Interviewer: The target is a Roadblock/LAMTOR2 domain-containing protein from Asanoa, possibly just one domain of it: MDTDRAIAAALRALREVPDVIGSVLAGPDGLLISSDVDRVEPDTVAAMAAATVGLGRRFAETVGLGLHRETVIQADGGCLVSYAAGAALLTVVAMPQANLALVHHTSRTVAHRLGVLVEELAAQPPGRAPGGNPPPAPPARDPLPRRNTRPTGSGRPSAARS

The starting design is an 80-residue minibinder: SKKDEKRIRQRAGVRKILKELFAEVDEIIEEYKEKLEEIENSGLGGKDKKKEESKAFAAFVSAMIALTAYYISKLIKVFE

Co-folded model of the target and the binder:
Amino acid sequence: MDTDRAIAAALRALREVPDVIGSVLAGPDGLLISSDVDRVEPDTVAAMAAATVGLGRRFAETVGLGLHRETVIQADGGCLVSYAAGAALLTVVAMPQANLALVHHTSRTVAHRLGVLVEELAAQPPGRAPGGNPPPAPPARDPLPRRNTRPTGSGRPSAARS
Amino acid sequence: SKKDEKRIRQRAGVRKILKELFAEVDEIIEEYKEKLEEIENSGLGGKDKKKEESKAFAAFVSAMIALTAYYISKLIKVFE
């Protein structure tokens, strides 16, 4: 089974979990890799999940909680749950009544397999990757207008540290 | 095709917007960390230190909210 078909099969297997209604696999750059959804636009989910998880990861690290594991959004119409899948991101779409413990258990297993498959896809010779996803760009330093200058040093001598 | 051209524009837009978003977020986090270091090196203690830390955190949160709202709005527009 080629890698693209194995990815699609892994996404379809998630529908066997009660109340899971689809899933989307995306790169950290927000670009869609594969999807199995009906009610939502997959490119939009991919982009929004990458934004949400990227901010959540930074939030967790900034407040000292460590590595991001998953992001849960519960809404009246359903749940979106995003997991790390190696360098990629798996977003599972579920009904509001879904058993989240069961969703997490299965989705973490599928996310781990998807991470391996995505690595295999990235390692293939260039002529085999359909659509040619660009590699994830490292965060770039874009010069933006400085909005607020840092306060000029404190009014206290630094020698009073301790 | 027209559909391929639209998809290419959407993919480029998403990548650009997220690259800019995370670059801005990383800058705001770095500015916050630098401000906390300045406070630690200032010799302030007790209530005065906590007051300055609270001000730094409020500025950080305000910048994050404004930035996030701006870029999420741009992402939504990519798919209009």
């Amino acid at each position: 089974m080629d890698t693209d078909r194995a990815i699609a099969a892994a996404l379809r297997a998630l529908r066997e979990v009660p109340d899971v209604i689809g899933s989307v696999l995306a790169g950290p750059d927000g670009l869609l890799i594969s999807s199995d959804v009906d009610r939502v636009e997959p490119d939009t989910v991919a982009a929004m999940a990458a934004a949400t998880v990227g901010l959540g990861r930074r939030f967790a690290e900034t407040v000292g909680l460590g590595l991001h594991r998953e992001t849960v959004i519960q809404a009246d119409g359903g749940c979106l749950v995003s997991y790390a899948a190696g360098a990629a991101l798996l977003t599972v779409v579920a009904m509001p009544q879904a058993n989240l413990a069961l969703v997490h258990h299965t989705s973490r297993t599928v996310a781990h397999r998807l991470g391996v498959l995505v690595e295999e896809l990235a390692a293939q010779p260039p002529g085999r990757a359909p659509g040619g996803n660009p590699p994830p760009a490292p965060p770039a330093r874009d010069p933006l207008p400085r909005r607020n200058t840092r306060p000029t040093g404190s009014g206290r001598p630094s020698a009073a540290r301790s | 095709s027209k559909k391929d051209e639209k998809r290419i524009r959407q993919r480029a837009g998403v990548r650009k917007i997220l690259k800019e978003l995370f670059a801005e977020v990383d800058e705001i986090i770095e500015e916050y960390k630098e401000k906390l270091e300045e406070i630690e090196n200032s010799g302030l203690g007790g209530k005065d230190k906590k007051k300055e830390e609270s001000k730094a955190f409020a500025a950080f949160v305000s910048a994050m909210i404004a930035l996030t709202a701006y870029y999420i709005s741009k992402l939504i527009k990519v798919f209009e």

Where do they meet?

Designer: The binder's two helices lie against a mostly helical patch of the target. Its middle is largely nonpolar, with A47, M48, A51, G54 and L55. The target's D43 and R58 flank it, and a loop carrying D29, G30 and L31 runs alongside. All structures and binding outcomes here are computational estimates, and none has been measured.

Interviewer: The opening round makes two substitutions in the binder's first helix, R11Q and V25A. What happens?

Designer: The pair comes out ahead in the prediction and becomes the template, the best design so far, on which further substitutions are made. Q11 keeps the arginine's contact with the target's L31 but drops its hydrogen bond to N133. Where V25 rested against the target's L55 and R58, A25 only grazes them. The binder resettles, and its L21 reaches L55. A smaller side chain may allow a closer fit, but this round cannot divide the credit.

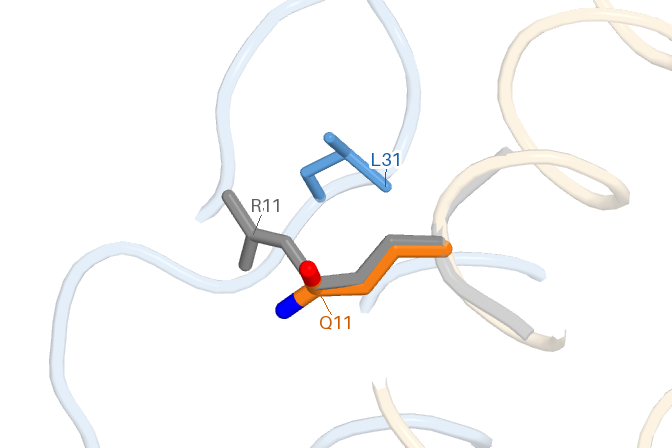
R11Q beside the target's L31, with the old side chain gray, the new one orange and target residues blue. Throughout, dashed lines are the polar contacts of just the one model drawn; the text goes by what most predictions agree on, which may be fewer bonds.

Interviewer: What about L18I, in the same helix?

Designer: It ranks about level, so the template keeps leucine. Both side chains touch the target's A51. Isoleucine adds D29, and the binder's L21 also meets A51 as the arrangement shifts. Apparently either shape of this hydrophobic side chain will do, and extra contacts need not bring a gain.

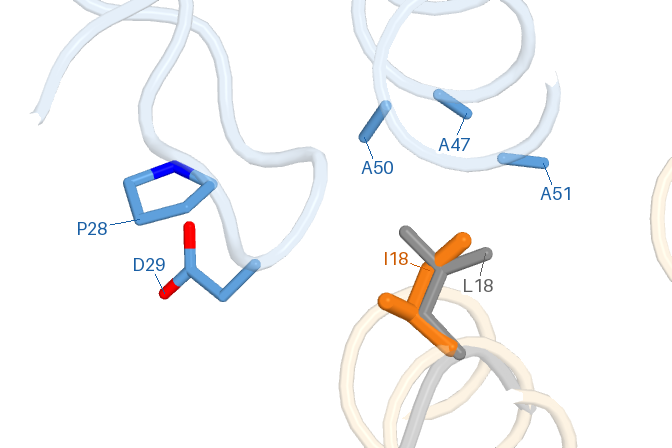
L18I among the target's P28, D29, A47, A50 and A51.

Interviewer: And A66T, in the second helix?

Designer: Predicted affinity is essentially unchanged, and A66 stays. The alanine only brushes the target's A159, far along the chain from the main patch, and threonine finds no lasting partner. That faint contact seems dispensable.

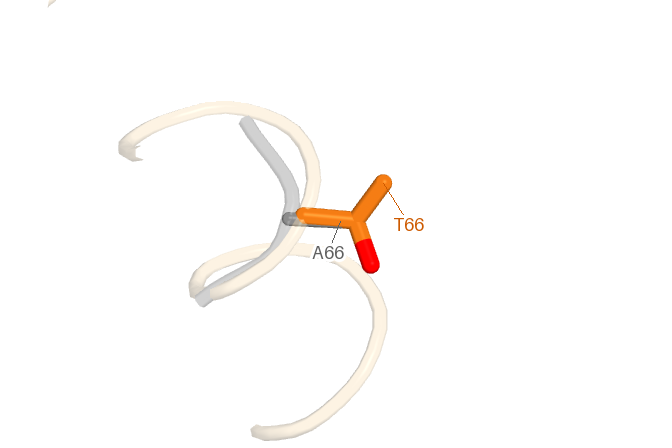
A66T, with no target residue close enough to be drawn.

Interviewer: How does L75A fare?

Designer: It ranks far lower and is dropped. L75, in the second helix, covers the target's A47 and M48, whereas the alanine variant cannot be placed reliably on the target. Removing most of the side chain probably leaves this nonpolar surface without a partner.

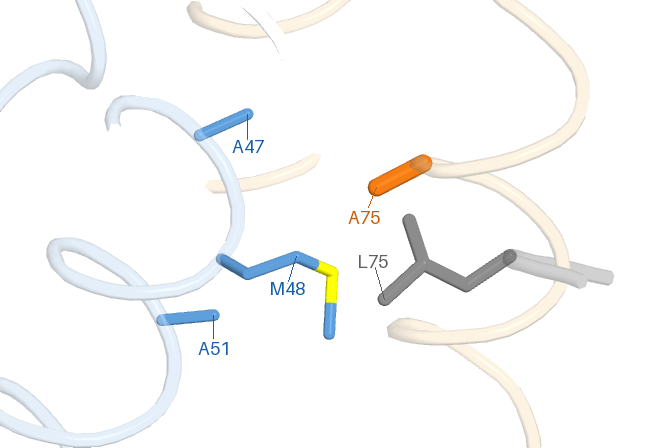
L75A next to the target's A47, M48 and A51.

Interviewer: What does T68S do?

Designer: It is predicted to bind more tightly, and S68 joins the template. Threonine leans on the target's L55 from the second helix. Serine keeps the hydroxyl but lacks the methyl group, and hardly reaches L55. Since the binder also repositions, I infer that less bulk here lets the surrounding surfaces fit better.

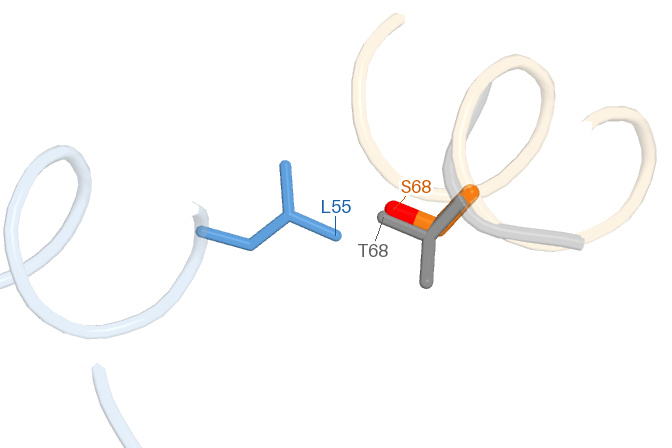
T68S beside the target's L55.

Interviewer: Back in the first helix, what comes of A25D?

Designer: The calculation strongly disfavors it, so alanine remains. A25 sits at the very edge of contact with the target's L55 and R58, and with aspartate no dependable binding arrangement emerges. One might expect an acid to pair with R58, but the cost of crowding a charge against L55 may outweigh that.

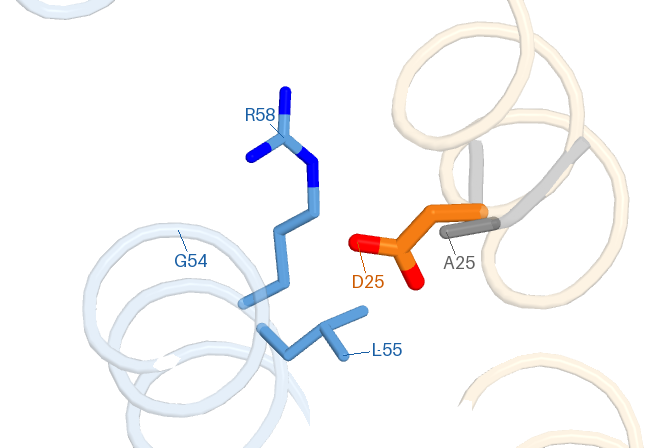
A25D near the target's G54, L55 and R58.

Interviewer: What if L18A is combined with S68T?

Designer: Predicted affinity falls sharply, and neither is kept. In the template, L18 rests on the target's A51 and S68 skims L55, while the variant has no trustworthy placement. Returning to threonine undoes a gain, but the earlier template docked with T68 and differs from this variant only at position 18. That points to the missing leucine, whose bulk probably fills the space over the small A51.

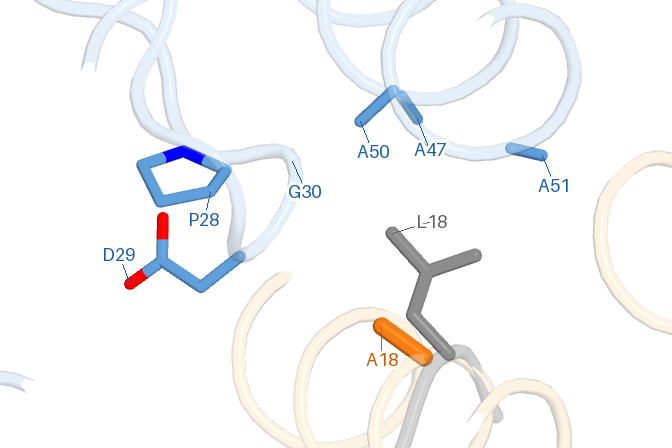
L18A with the target's P28, D29, G30, A47, A50 and A51.

Interviewer: Does K49Q change anything?

Designer: The ranking holds about steady, and the template retains lysine. Neither residue at this second-helix position makes sustained contact with the target, which is presumably why losing the charge matters little.

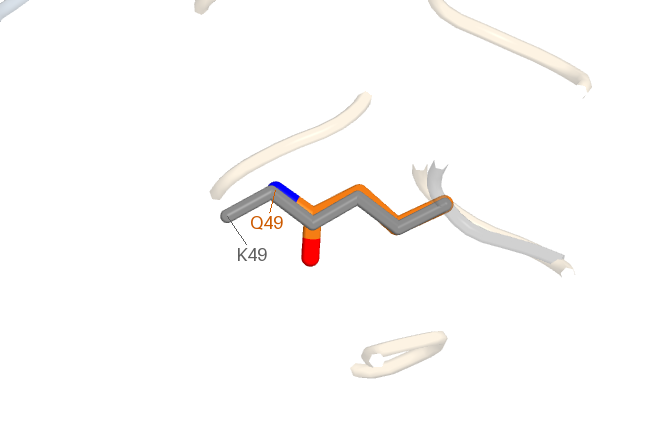
K49Q, with no target residue near enough to show.

Interviewer: Take F22M together with L36G, both in the first helix.

Designer: They come out behind in the prediction and are set aside. F22 spreads over the target's A51, G54, L55 and R58. Methionine loses L55, though the binder's L18 picks up A50. A flat ring may suit the shallow surface at G54 better than a flexible chain. Position 36 has no regular target contact before or after, but glycine can destabilize a helix, so either substitution could be responsible.

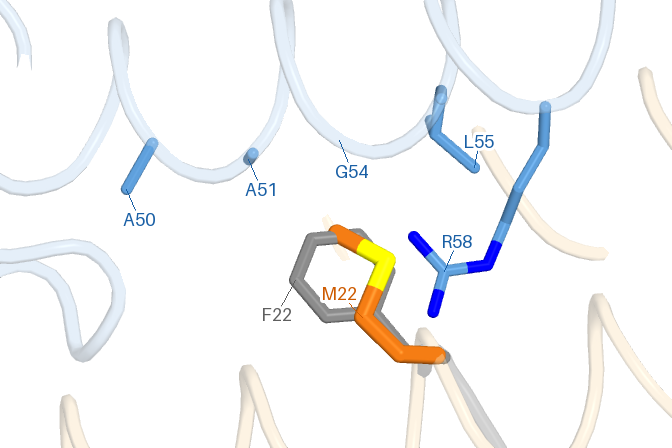
F22M against the target's A50, A51, G54, L55 and R58.

Interviewer: And D26Y?

Designer: It is predicted to bind much more weakly, so D26 stays. The aspartate forms a salt bridge from the first helix to the target's R58, and the tyrosine variant yields no convincing complex. Losing the charge pair is a likely cause, although the large ring may also be hard to accommodate.

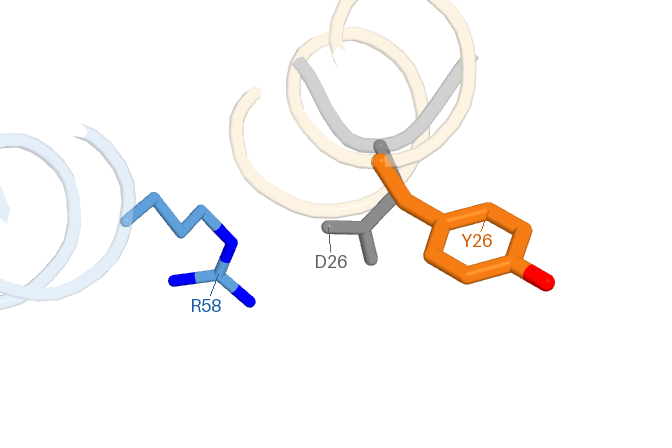
D26Y beside the target's R58.

Interviewer: What happens when A25V restores the original valine?

Designer: It ranks lower, and the template keeps A25. Valine presses on the target's L55 and R58 more fully than alanine, but the binder moves, so its L21 loses L55 and its Y32 loses the target's T62. Valine seems to act as a wedge, gaining contact locally at its neighbors' expense. This supports a real contribution from V25A in the opening round, while R11Q remains untested alone.

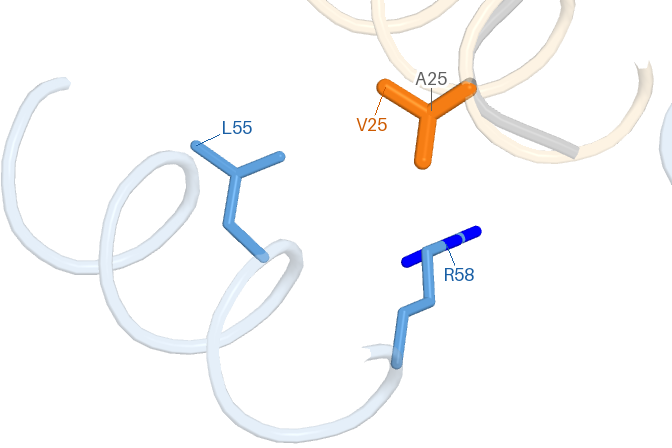
A25V with the target's L55 and R58.

Interviewer: How about I72D, in the second helix?

Designer: Predicted affinity rises, and D72 enters the template. Aspartate lies against the target's M48, as isoleucine did. With the accompanying shift, the binder's L18 gains the target's D29 and its L21 gains A51. The local contact does not explain the result, since methionine offers an acid no charge partner. The benefit may come from how the first helix now sits.

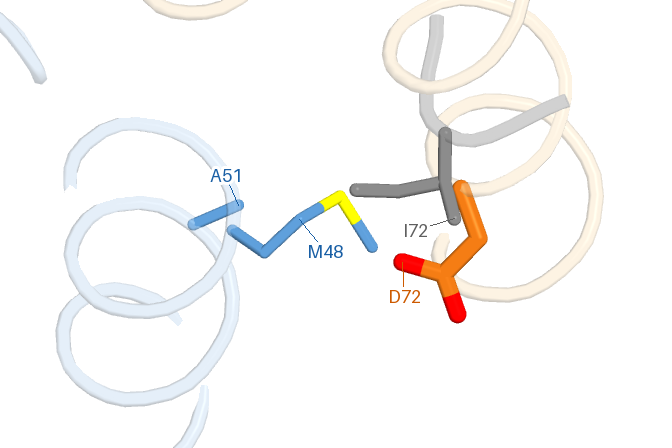
I72D near the target's M48 and A51.

Interviewer: One helical turn along, what does I76L do?

Designer: The calculation shows no real preference, so I76 is retained. Isoleucine has no consistent target contact, whereas leucine reaches the target's M48, and the binder's F57 gains the target's F59. M48 is already met by the binder's D72 and L75, so further coverage may add little.

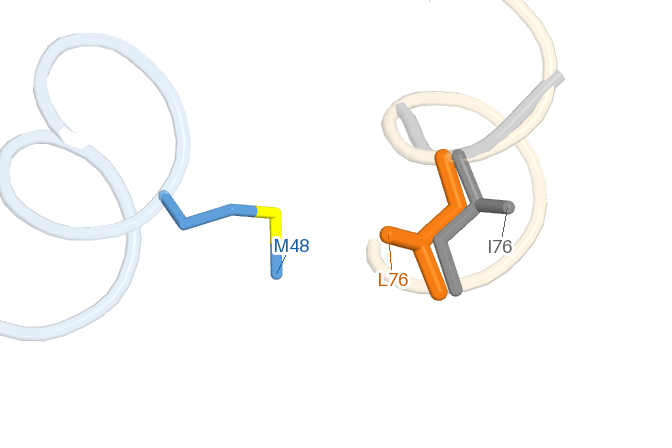
I76L beside the target's M48.

Interviewer: And reversing a charge with E34K?

Designer: It finishes roughly even in the prediction and is not carried forward. Neither side chain at this first-helix position holds on to the target, so the sign of the charge appears unimportant there.

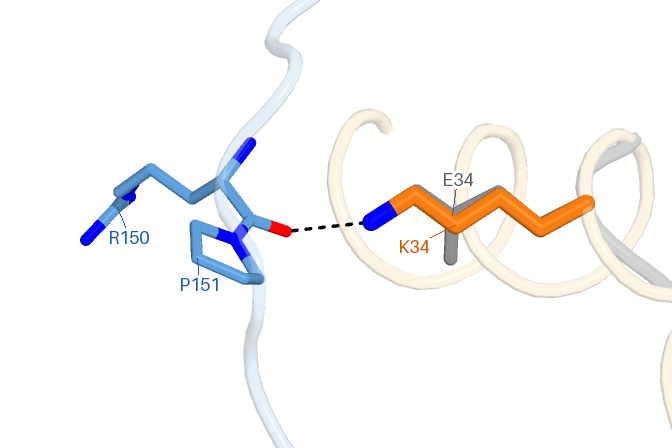
E34K with the target's R150 and P151.

Interviewer: What about F79H, near the binder's C-terminus?

Designer: The calculation disfavors it, and phenylalanine stays. F79 lies across the target's D43, T44 and A47. Histidine keeps D43 and T44 but loses A47. The binder's F57 gains the target's F59 and its I76 gains M48, without making up the difference. The smaller, more polar ring probably covers this end of the patch less well.

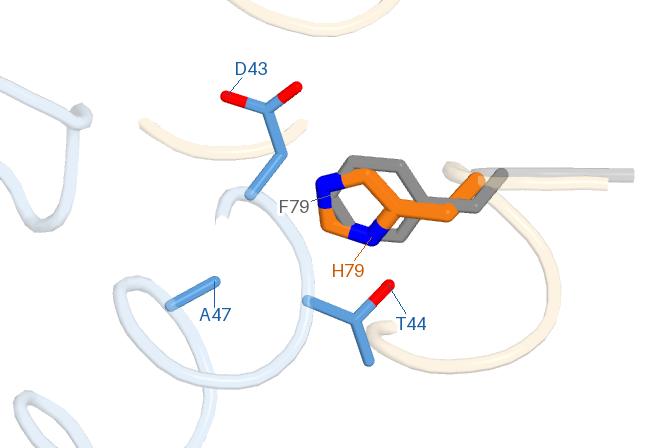
F79H next to the target's D43, T44 and A47.

Interviewer: Which design stands highest overall?

Designer: The template carrying R11Q, V25A, T68S and I72D. It ranks far above the start, and its interface is predicted with confidence.

Its sequence is: SKKDEKRIRQQAGVRKILKELFAEADEIIEEYKEKLEEIENSGLGGKDKKKEESKAFAAFVSAMIALSAYYDSKLIKVFE

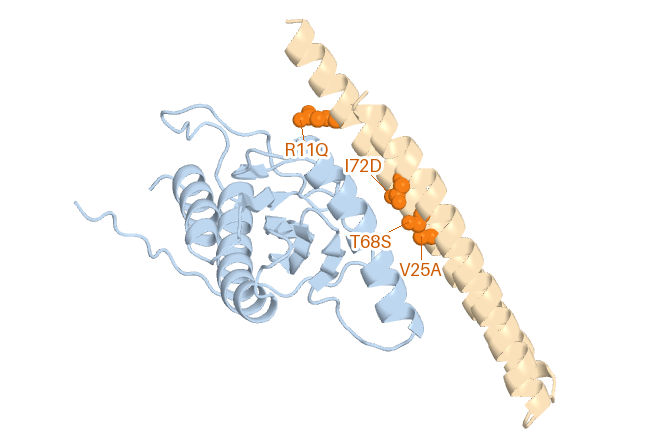
The whole final complex, with the target pale blue, the binder pale orange and the side chains that differ from the start as orange spheres.

Interviewer: So what does this target want from a binder?

Designer: The predictions favor substantial hydrophobic side chains over its small, nonpolar residues. That means leucine or isoleucine at binder position 18 over the target's A51, leucine at 75 over A47 and M48, and phenylalanine at 79 reaching A47. F22 across G54 and L55 probably belongs with them, though it changes only as part of a pair.

They also favor aspartate at 26, opposite the target's R58. The binder's R7 and R15 form modelled salt bridges with the target's D43 and D29, but their importance is untested. Near the target's L55, small side chains do best, with alanine at 25 and serine at 68. Aspartate is preferred to isoleucine at 72, for uncertain reasons.

On these predictions, avoid trimming 18 or 75 to alanine, putting valine or aspartate at 25, trading D26 for tyrosine, or replacing F79 with histidine. The substitutions at 34, 49, 66 and 76 make little difference, and an added contact appears useful only when it suits the fit of the whole binder.